Designing an antibody against archaeal ribosomal protein uL23

The target is uL23, a protein of the large ribosomal subunit, here from Archaea. Its binding site combines helices, strands and loops.

Target sequence: MVLKHVLPSEKATLMIDAENKLPFVVDLRANRAEIKREVEIVFETPVKSVRTMISSKGKKKAIIEFEDEGKAKEVGTSLGIL

Starting antibody Fv: VH: QVQLQESGPGLVKPSETLSLTCTVSGFTMKFSSWHWVRQAPGKGLEWLGVIFYRGNVKYNTPFTSRLTISVDTSKNQFSLKLSSVTAADTAVYYCARELNRKSPHWGQGTLVTVSS VL: EIVLTQSPDFQSVTPKEKVTITCRASQSVSNNLHWYQQKPDQSPKLLIKHASTLLSGIPSRFSGSGSGTDFTLTINSLEAEDAATYYCQQINSLPYTFGQGTKLEIK

Predicted starting complex, target first:
């Protein structure tokens, strides 16, 4: 399983509301296609895009953009970050 | 197939702590939320609280001072502790699992009686 | 907190008749409403999720409708086995809440 946990923050809340995006920490070895597939399987909703980056602490982050409007808010609420 | 099973003492003395465990089988606990619900004899259903997979909790307002929900992912278990119980806490206690607002899975329930 | 008010509290019904139970929310819950059936000495059984989606294995005589604040559970031709207490639950926001219940009896 390449998804590790959701990133709760004020920045995450703003992404959810403004951009329909949700940030995760993912396995360092995971590529964008693997991340997209796992998000789509776990949350049963299509993903529009995945952006990855390595944080200053050496953790891999993924910014998930959902295809369906409002989906990031729905998923974020179900994960307890809103 | 997901299964939830409540376990714990069926009898608790007043002023003591009610302690229950829900054992989960058939999946990992990641990304799920874990709920406790109770039903006093002859009464309706009452939502007690939730623990999210990250470990944060939300409790129903009447229970905020007495309720603790915790999770042990290594054992696939989550737990309920309700302190300072009275006869009003006699109820069937249910655990339930929710993922992404999909069909919740409920345990079978366990009766806890608070009596001297 | 979102209060759910069911109507009626109790209904005695002849078999084969249509039964309608309503659930009114104190504020909008969109389609985030579930219906449960509970028979004596059993755990609640989910019948309908998200206002109108019938779960697998639930008889087609059960249906749900509504959104926002007004929701309806319908049993189109009541069977004796449908005698139970029915609850609505909102999952729109925490704390989750239940209606007070509607008890159906057979005449």
């Amino acid at each position: 399983m390449v998804l590790k946990h959701v990133l709760p923050s004020e920045k995450a809340t703003l992404m959810i509301d403004a951009e329909n995006k949700l940030p995760f920490v993912v396995d360092l070895r995971a590529n964008r296609a693997e991340i997209k597939r796992e998000v789509e399987i776990v949350f049963e909703t299509p993903v529009k895009s995945v952006r990855t980056m390595i944080s200053s602490k050496g953790k891999k982050k993924a910014i998930i953009e959902f295809e369906d409007e409002g989906k990031a808010k729905e998923v974020g609420t179900s994960l307890g970050i809103l | 197939q997901v299964q939830l099973q409540e376990s714990g003492p069926g009898l608790v003395k007043p002023s003591e702590t009610l302690s229950l465990t829900c054992t989960v089988s058939g999946f990992t606990m990641k990304f799920s939320s874990w709920h406790w619900v109770r039903q006093a004899p002859g009464k309706g259903l009452e939502w007690l609280g939730v623990i999210f997979y990250r470990g944060n909790v939300k409790y129903n307002t009447p229970f905020t001072s007495r309720l603790t929900i915790s999770v042990d992912t290594s054992k696939n278990q989550f737990s309920l502790k309700l302190s300072s119980v009275t006869a009003a806490d006699t109820a069937v206690y249910y655990c339930a699992r929710e993922l992404n607002r999909k069909s919740p899975h409920w345990g079978q329930g366990t009766l806890v009686t608070v009596s001297s | 907190e979102i209060v759910l008010t069911q109507s009626p509290d109790f209904q005695s019904v002849t078999p084969k008749e249509k039964v309608t139970i309503t659930c009114r929310a104190s504020q909008s819950v969109s389609n985030n409403l579930h219906w449960y059936q509970q028979k004596p000495d059993q755990s609640p059984k989910l019948l309908i999720k998200h206002a109108s989606t019938l779960l697998s294995g639930i008889p087609s005589r059960f249906s749900g409708s509504g959104s926002g604040t007004d929701f309806t559970l319908t049993i189109n031709s009541l069977e004796a086995e449908d005698a139970a207490t029915y609850y609505c639950q909102q999952i729109n926001s925490l704390p989750y809440t239940f209606g007070q219940g509607t008890k159906l009896e057979i005449k």

HC and LC mark the antibody's heavy and light chains, each numbered sequentially, and residues without either label belong to the target. All structures here are computed, and each binding outcome reflects a prediction about the variant's interface rather than a measurement. Each step tries one swap on the incumbent, the best design so far.

1. Q: Can the HC F52T variant out-bind the incumbent? A: No, it is predicted to fall far short. In CDR-H2, the ring of HC F52 rests against target S78, L79 and G80. With threonine, the antibody cannot be placed reliably, so the need for a broad nonpolar surface here is an inference. The starting design stays.

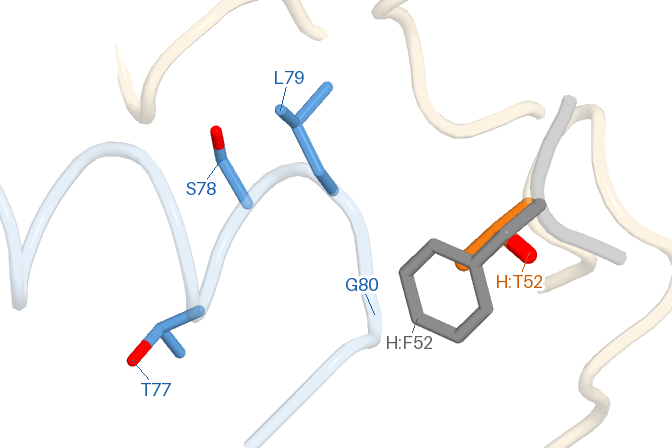
HC F52T beside target S78, L79 and G80, with the old side chain gray, the new one orange and target residues blue. These views use one predicted model apiece and draw its polar contacts as dashes; the text counts only contacts that most of the models share.

2. Q: Suppose HC F31Q were present. Would the antibody become a poorer binder? A: Yes, a much poorer one, by prediction. HC F31 in CDR-H1 nestles among target M1, L3, F43 and L79, all hydrophobic. Polar glutamine presumably suits that patch badly, though the variant yields no trustworthy pose to inspect. Phenylalanine stays.

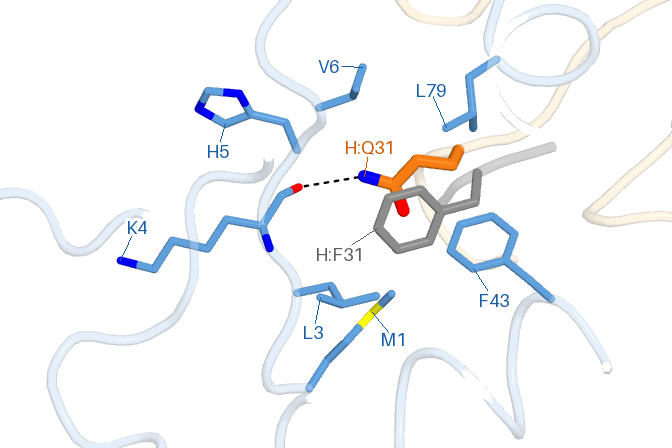
HC F31Q with target M1, L3, F43 and L79.

3. Q: Does predicted binding get worse or better with HC S33L? A: Much worse, most likely. The small HC S33 in CDR-H1 only grazes target S78. Leucine may be too bulky for the space, but its complex is too uncertain to confirm a clash. The swap is dropped.

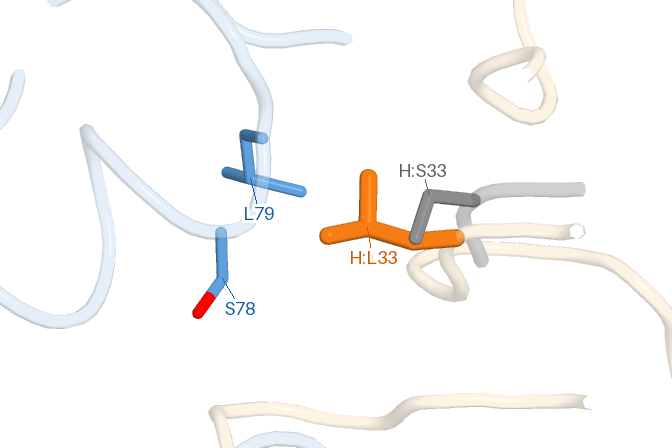
HC S33L with target S78 and L79.

4. Q: What is the expected binding outcome of HC K30L? A: Probably unchanged binding. HC K30 in CDR-H1 hydrogen-bonds to the backbone of target L3, whereas leucine merely brushes M1, L3 and K4. That bond seems to add little, perhaps because water can satisfy the same groups. A tie leaves the incumbent in place.

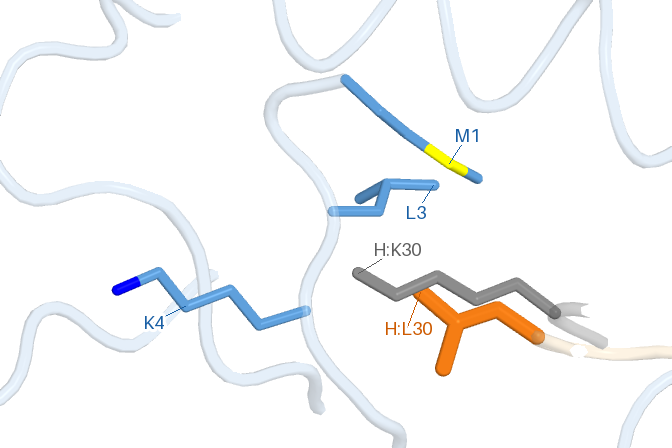
HC K30L with target M1, L3 and K4.

5. Q: Plainly, does HC R101L help or harm binding? A: Neither, really, as modelled. HC R101 in CDR-H3 makes only glancing contact with target E74, T77 and S78. Leucine settles against E74 and S78, and LC H50 gains a hydrogen bond to E74, yet these additions bring no clear advantage. Arginine stays.

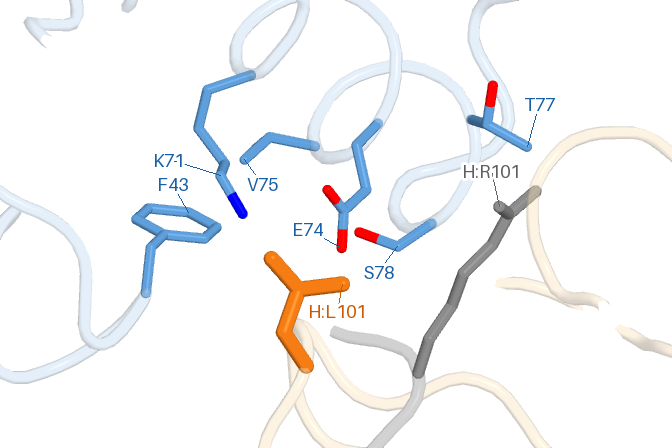
HC R101L with target E74, T77 and S78.

6. Q: Does HC N100P cost us anything in binding? A: No, it gains predicted binding. HC N100 in CDR-H3 lies against target F43 and hydrogen-bonds to its backbone. Proline gives up that bond but contacts S78 and L79 as well as F43. Next door, HC R101 now bonds to the F43 backbone and presses against T45 and E74. Proline's rigid, nonpolar ring may both suit the hydrophobic patch and position its neighbour. This variant becomes the incumbent.

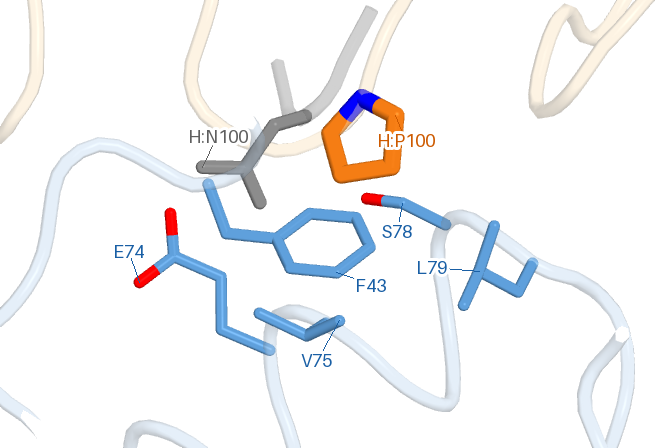
HC N100P with target F43, E74, S78 and L79.

7. Q: Can the LC N32Y variant out-bind the incumbent? A: No, its computed binding falls short. LC N32 in CDR-L1 sits against target E74, and tyrosine keeps that contact while adding a hydrogen bond. However, HC R101 loses its contact with V75, and HC K102 its bond to the V42 backbone. The larger ring may disturb CDR-H3 enough to outweigh the local gain. Asparagine stays.

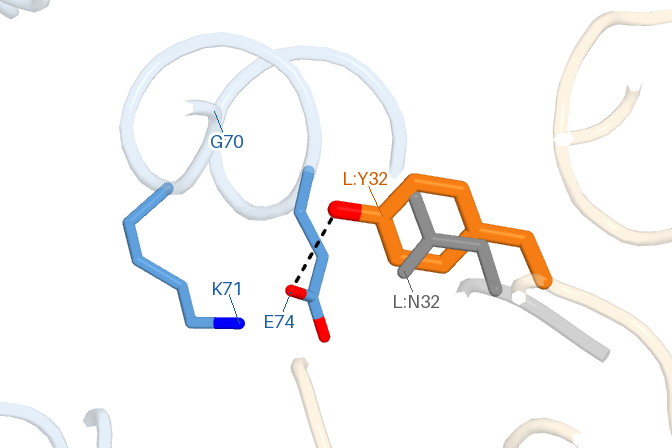
LC N32Y with target G70, K71 and E74.

8. Q: Suppose HC N56Y were present. Would the antibody bind more poorly? A: Yes, far more poorly, the prediction says. HC N56 in CDR-H2 hydrogen-bonds to the backbone of target G80. No dependable pose emerges with tyrosine, which plausibly cannot make that bond in the space a compact amide occupies. The swap is discarded.

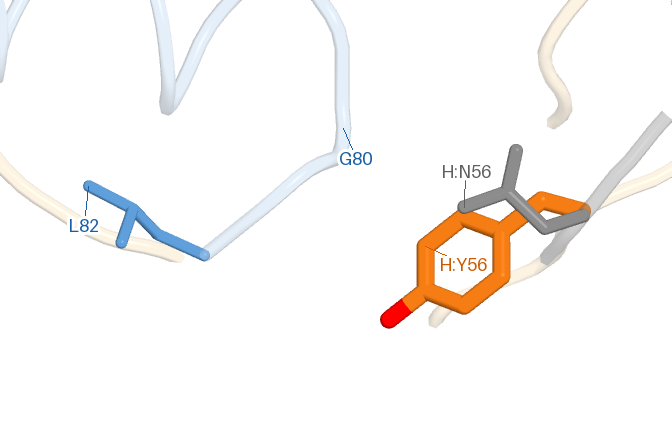
HC N56Y, laid onto the earlier design's pose, with target G80 and L82.

9. Q: Is binding expected to get worse or better with LC N92W? A: Better, most likely. LC N92 in CDR-L3 scarcely reaches target K73 and T77. Tryptophan lies against K73 and forms a backbone hydrogen bond with it, while HC F31 gains contact with F24. A broad indole can cover lysine's long hydrocarbon stem, which may explain the benefit. The swap joins HC N100P in the incumbent.

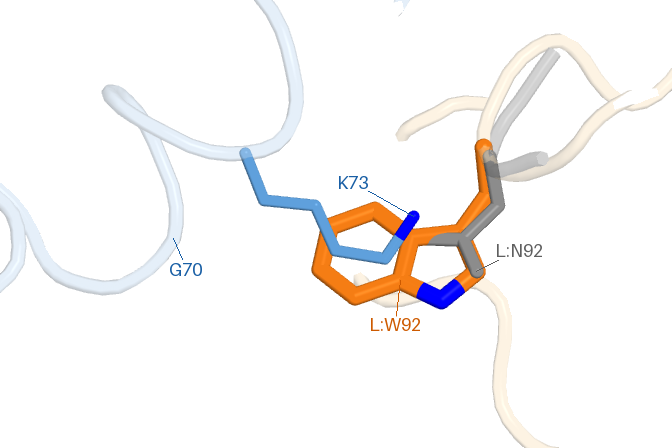
LC N92W with target G70 and K73.

10. Q: What is the expected binding outcome of HC R54E? A: Probably diminished binding. HC R54 in CDR-H2 rests on target P8 and, in this incumbent, bonds to the G80 backbone. Glutamate does neither and only skims H5 and V6. HC Y53 also loses its bond to the V6 backbone and its contact with L79, and HC R101 its packing against F43. A carboxylate may be a poor match for this largely nonpolar spot. The incumbent stands.

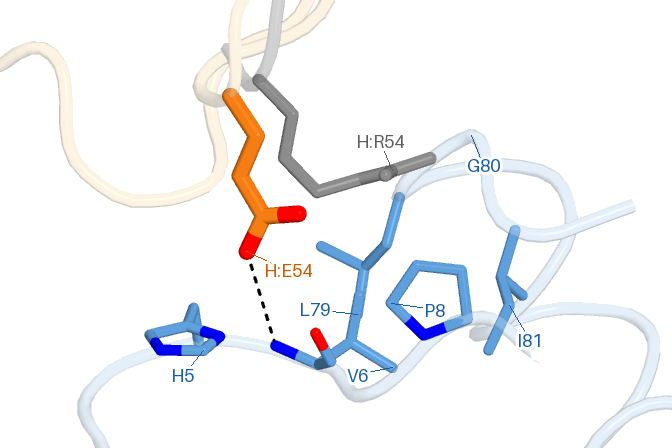
HC R54E with target H5, V6, P8 and G80.

11. Q: Put simply, does HC R101Y help or harm binding? A: It harms predicted binding greatly. HC R101 now bonds to the backbones of target F43 and E44, forms a salt bridge with E74, and lies against F43, T45, V75 and the like-charged K71. Tyrosine contacts F43, E44 and V75 and hydrogen-bonds to E74, but loses the salt bridge and backbone bonds. Elsewhere, HC F31 parts from F24, HC P100 from L79, and HC K102 from the V42 backbone. Leucine's tie in step 5 comes before HC N100P, so arginine may matter only once it is engaged. It stays.

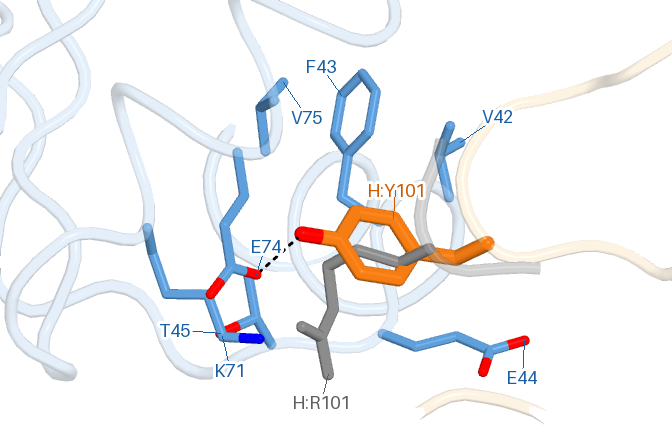
HC R101Y with target F43, E44, E74 and V75.

12. Q: Does HC R54L cost us anything in binding? A: No, the modelled binding improves. Leucine keeps the contact with target P8, although the bond to the G80 backbone goes and HC K102 stops packing against E44. The contacts alone do not explain the gain. Alongside the glutamate result, it suggests that an uncharged, nonpolar side chain best suits the area around P8. The swap is carried forward.

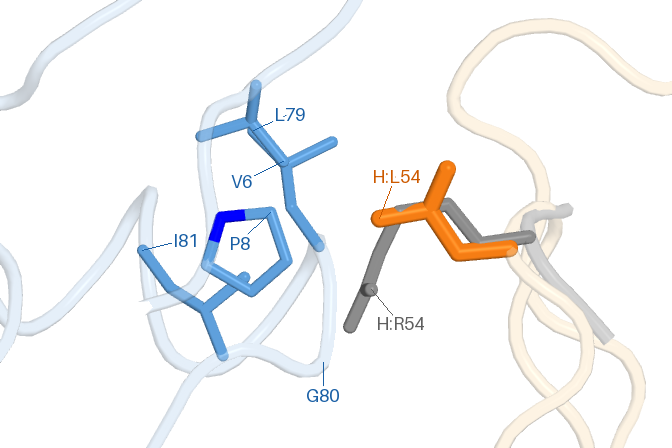
HC R54L with target V6, P8, G80 and I81.

13. Q: Can the HC K30R variant out-bind the incumbent? A: No, the prediction is a tie. HC K30 contacts target M1 and K4 and bonds to the L3 backbone, and arginine retains all but the K4 contact. With leucine also tolerated earlier, this position appears permissive. Lysine stays.

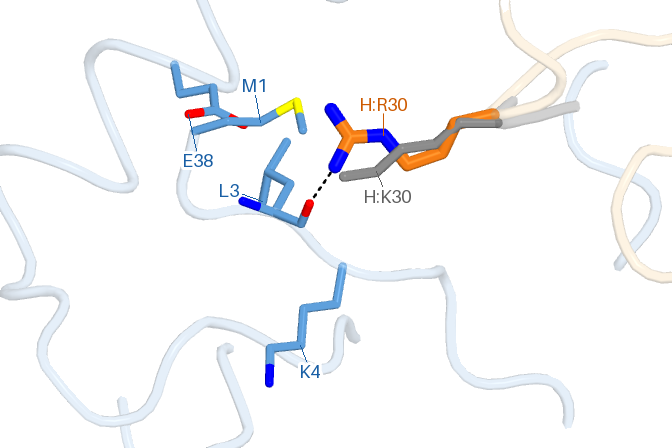
HC K30R with target M1, L3 and K4.

14. Q: Suppose HC K102N were present. Would this be a poorer binder? A: Yes, a far poorer one is expected. HC K102 in CDR-H3 forms a salt bridge with target E44 and bonds to the V42 backbone. Shorter, neutral asparagine hardly reaches E44. Contacts shift elsewhere too: LC N32 and LC W92 gain interactions with E74 as HC R101 and LC H50 each lose one, HC K30 bonds to the K4 backbone, and LC L94 leaves T77. The gains apparently cannot make up for the losses, and the swap is dropped.

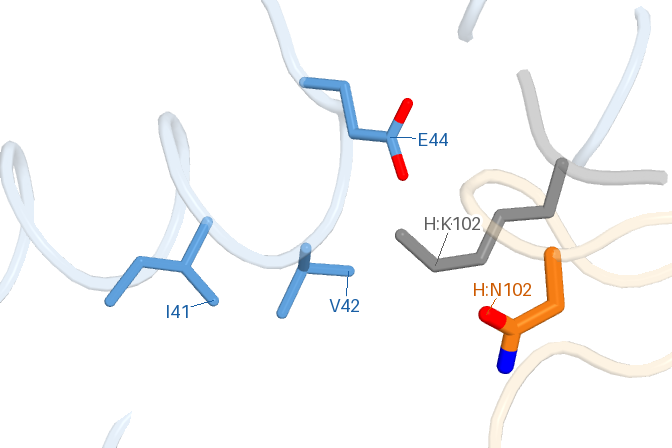
HC K102N with target I41, V42 and E44.

15. Q: Does computed binding get worse or better with HC K102L? A: Much worse, most likely. Leucine lies against target E44 but offers neither the salt bridge nor the bond to V42, and HC F31 loses contact with F24, V42 and F43. Since polar and nonpolar replacements both fare badly, lysine's charge and reach probably matter. It stays.

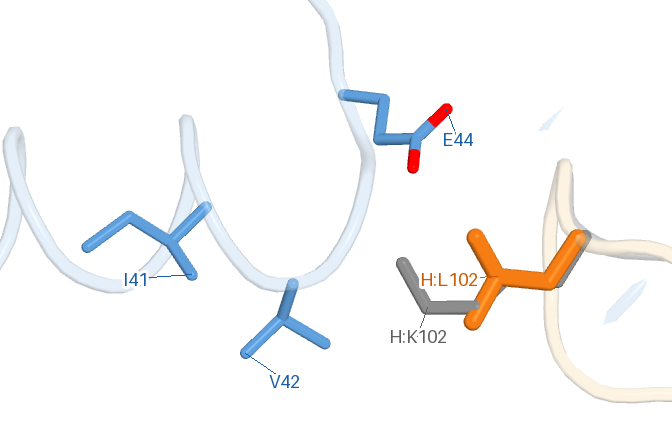
HC K102L with target I41, V42 and E44.

The best design overall is HC N100P + LC N92W + HC R54L. It is predicted to bind far better than the starting antibody, with a confidently modelled interface.

Final design: VH: QVQLQESGPGLVKPSETLSLTCTVSGFTMKFSSWHWVRQAPGKGLEWLGVIFYLGNVKYNTPFTSRLTISVDTSKNQFSLKLSSVTAADTAVYYCARELPRKSPHWGQGTLVTVSS VL: EIVLTQSPDFQSVTPKEKVTITCRASQSVSNNLHWYQQKPDQSPKLLIKHASTLLSGIPSRFSGSGSGTDFTLTINSLEAEDAATYYCQQIWSLPYTFGQGTKLEIK

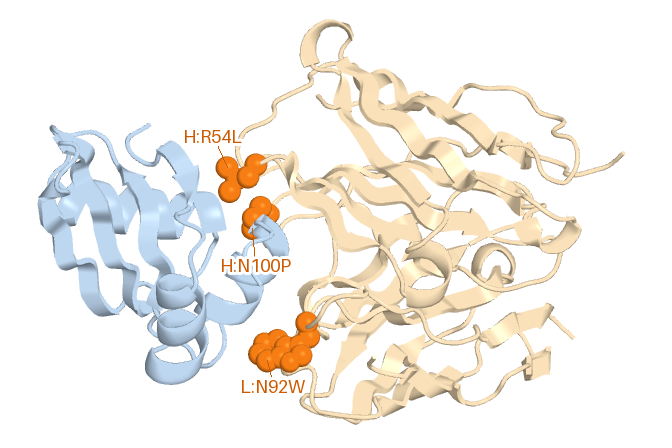
The whole final complex, with the target pale blue, the antibody pale orange and the side chains of HC L54, HC P100 and LC W92 as orange spheres.

What does this target want from a binder? The predictions favor hydrophobic cover around target F43 and L79, supplied by aromatic HC F31, HC F52 and HC Y53 and by proline at HC 100. Beside that patch, they favor long, positive side chains that pair with acids and bond to backbone: HC K102 at target E44 and, with the proline present, HC R101 at E74. They also favor a compact amide at HC 56 for the G80 backbone, leucine at HC 54 against P8, and tryptophan at LC 92 against K73. HC 30 is forgiving.

The predictions argue against trading the rings at HC 31 or HC 52 for polar side chains, adding bulk at HC 33, HC 56 or LC 32, placing an acid at HC 54, or removing the engaged positive charges of CDR-H3.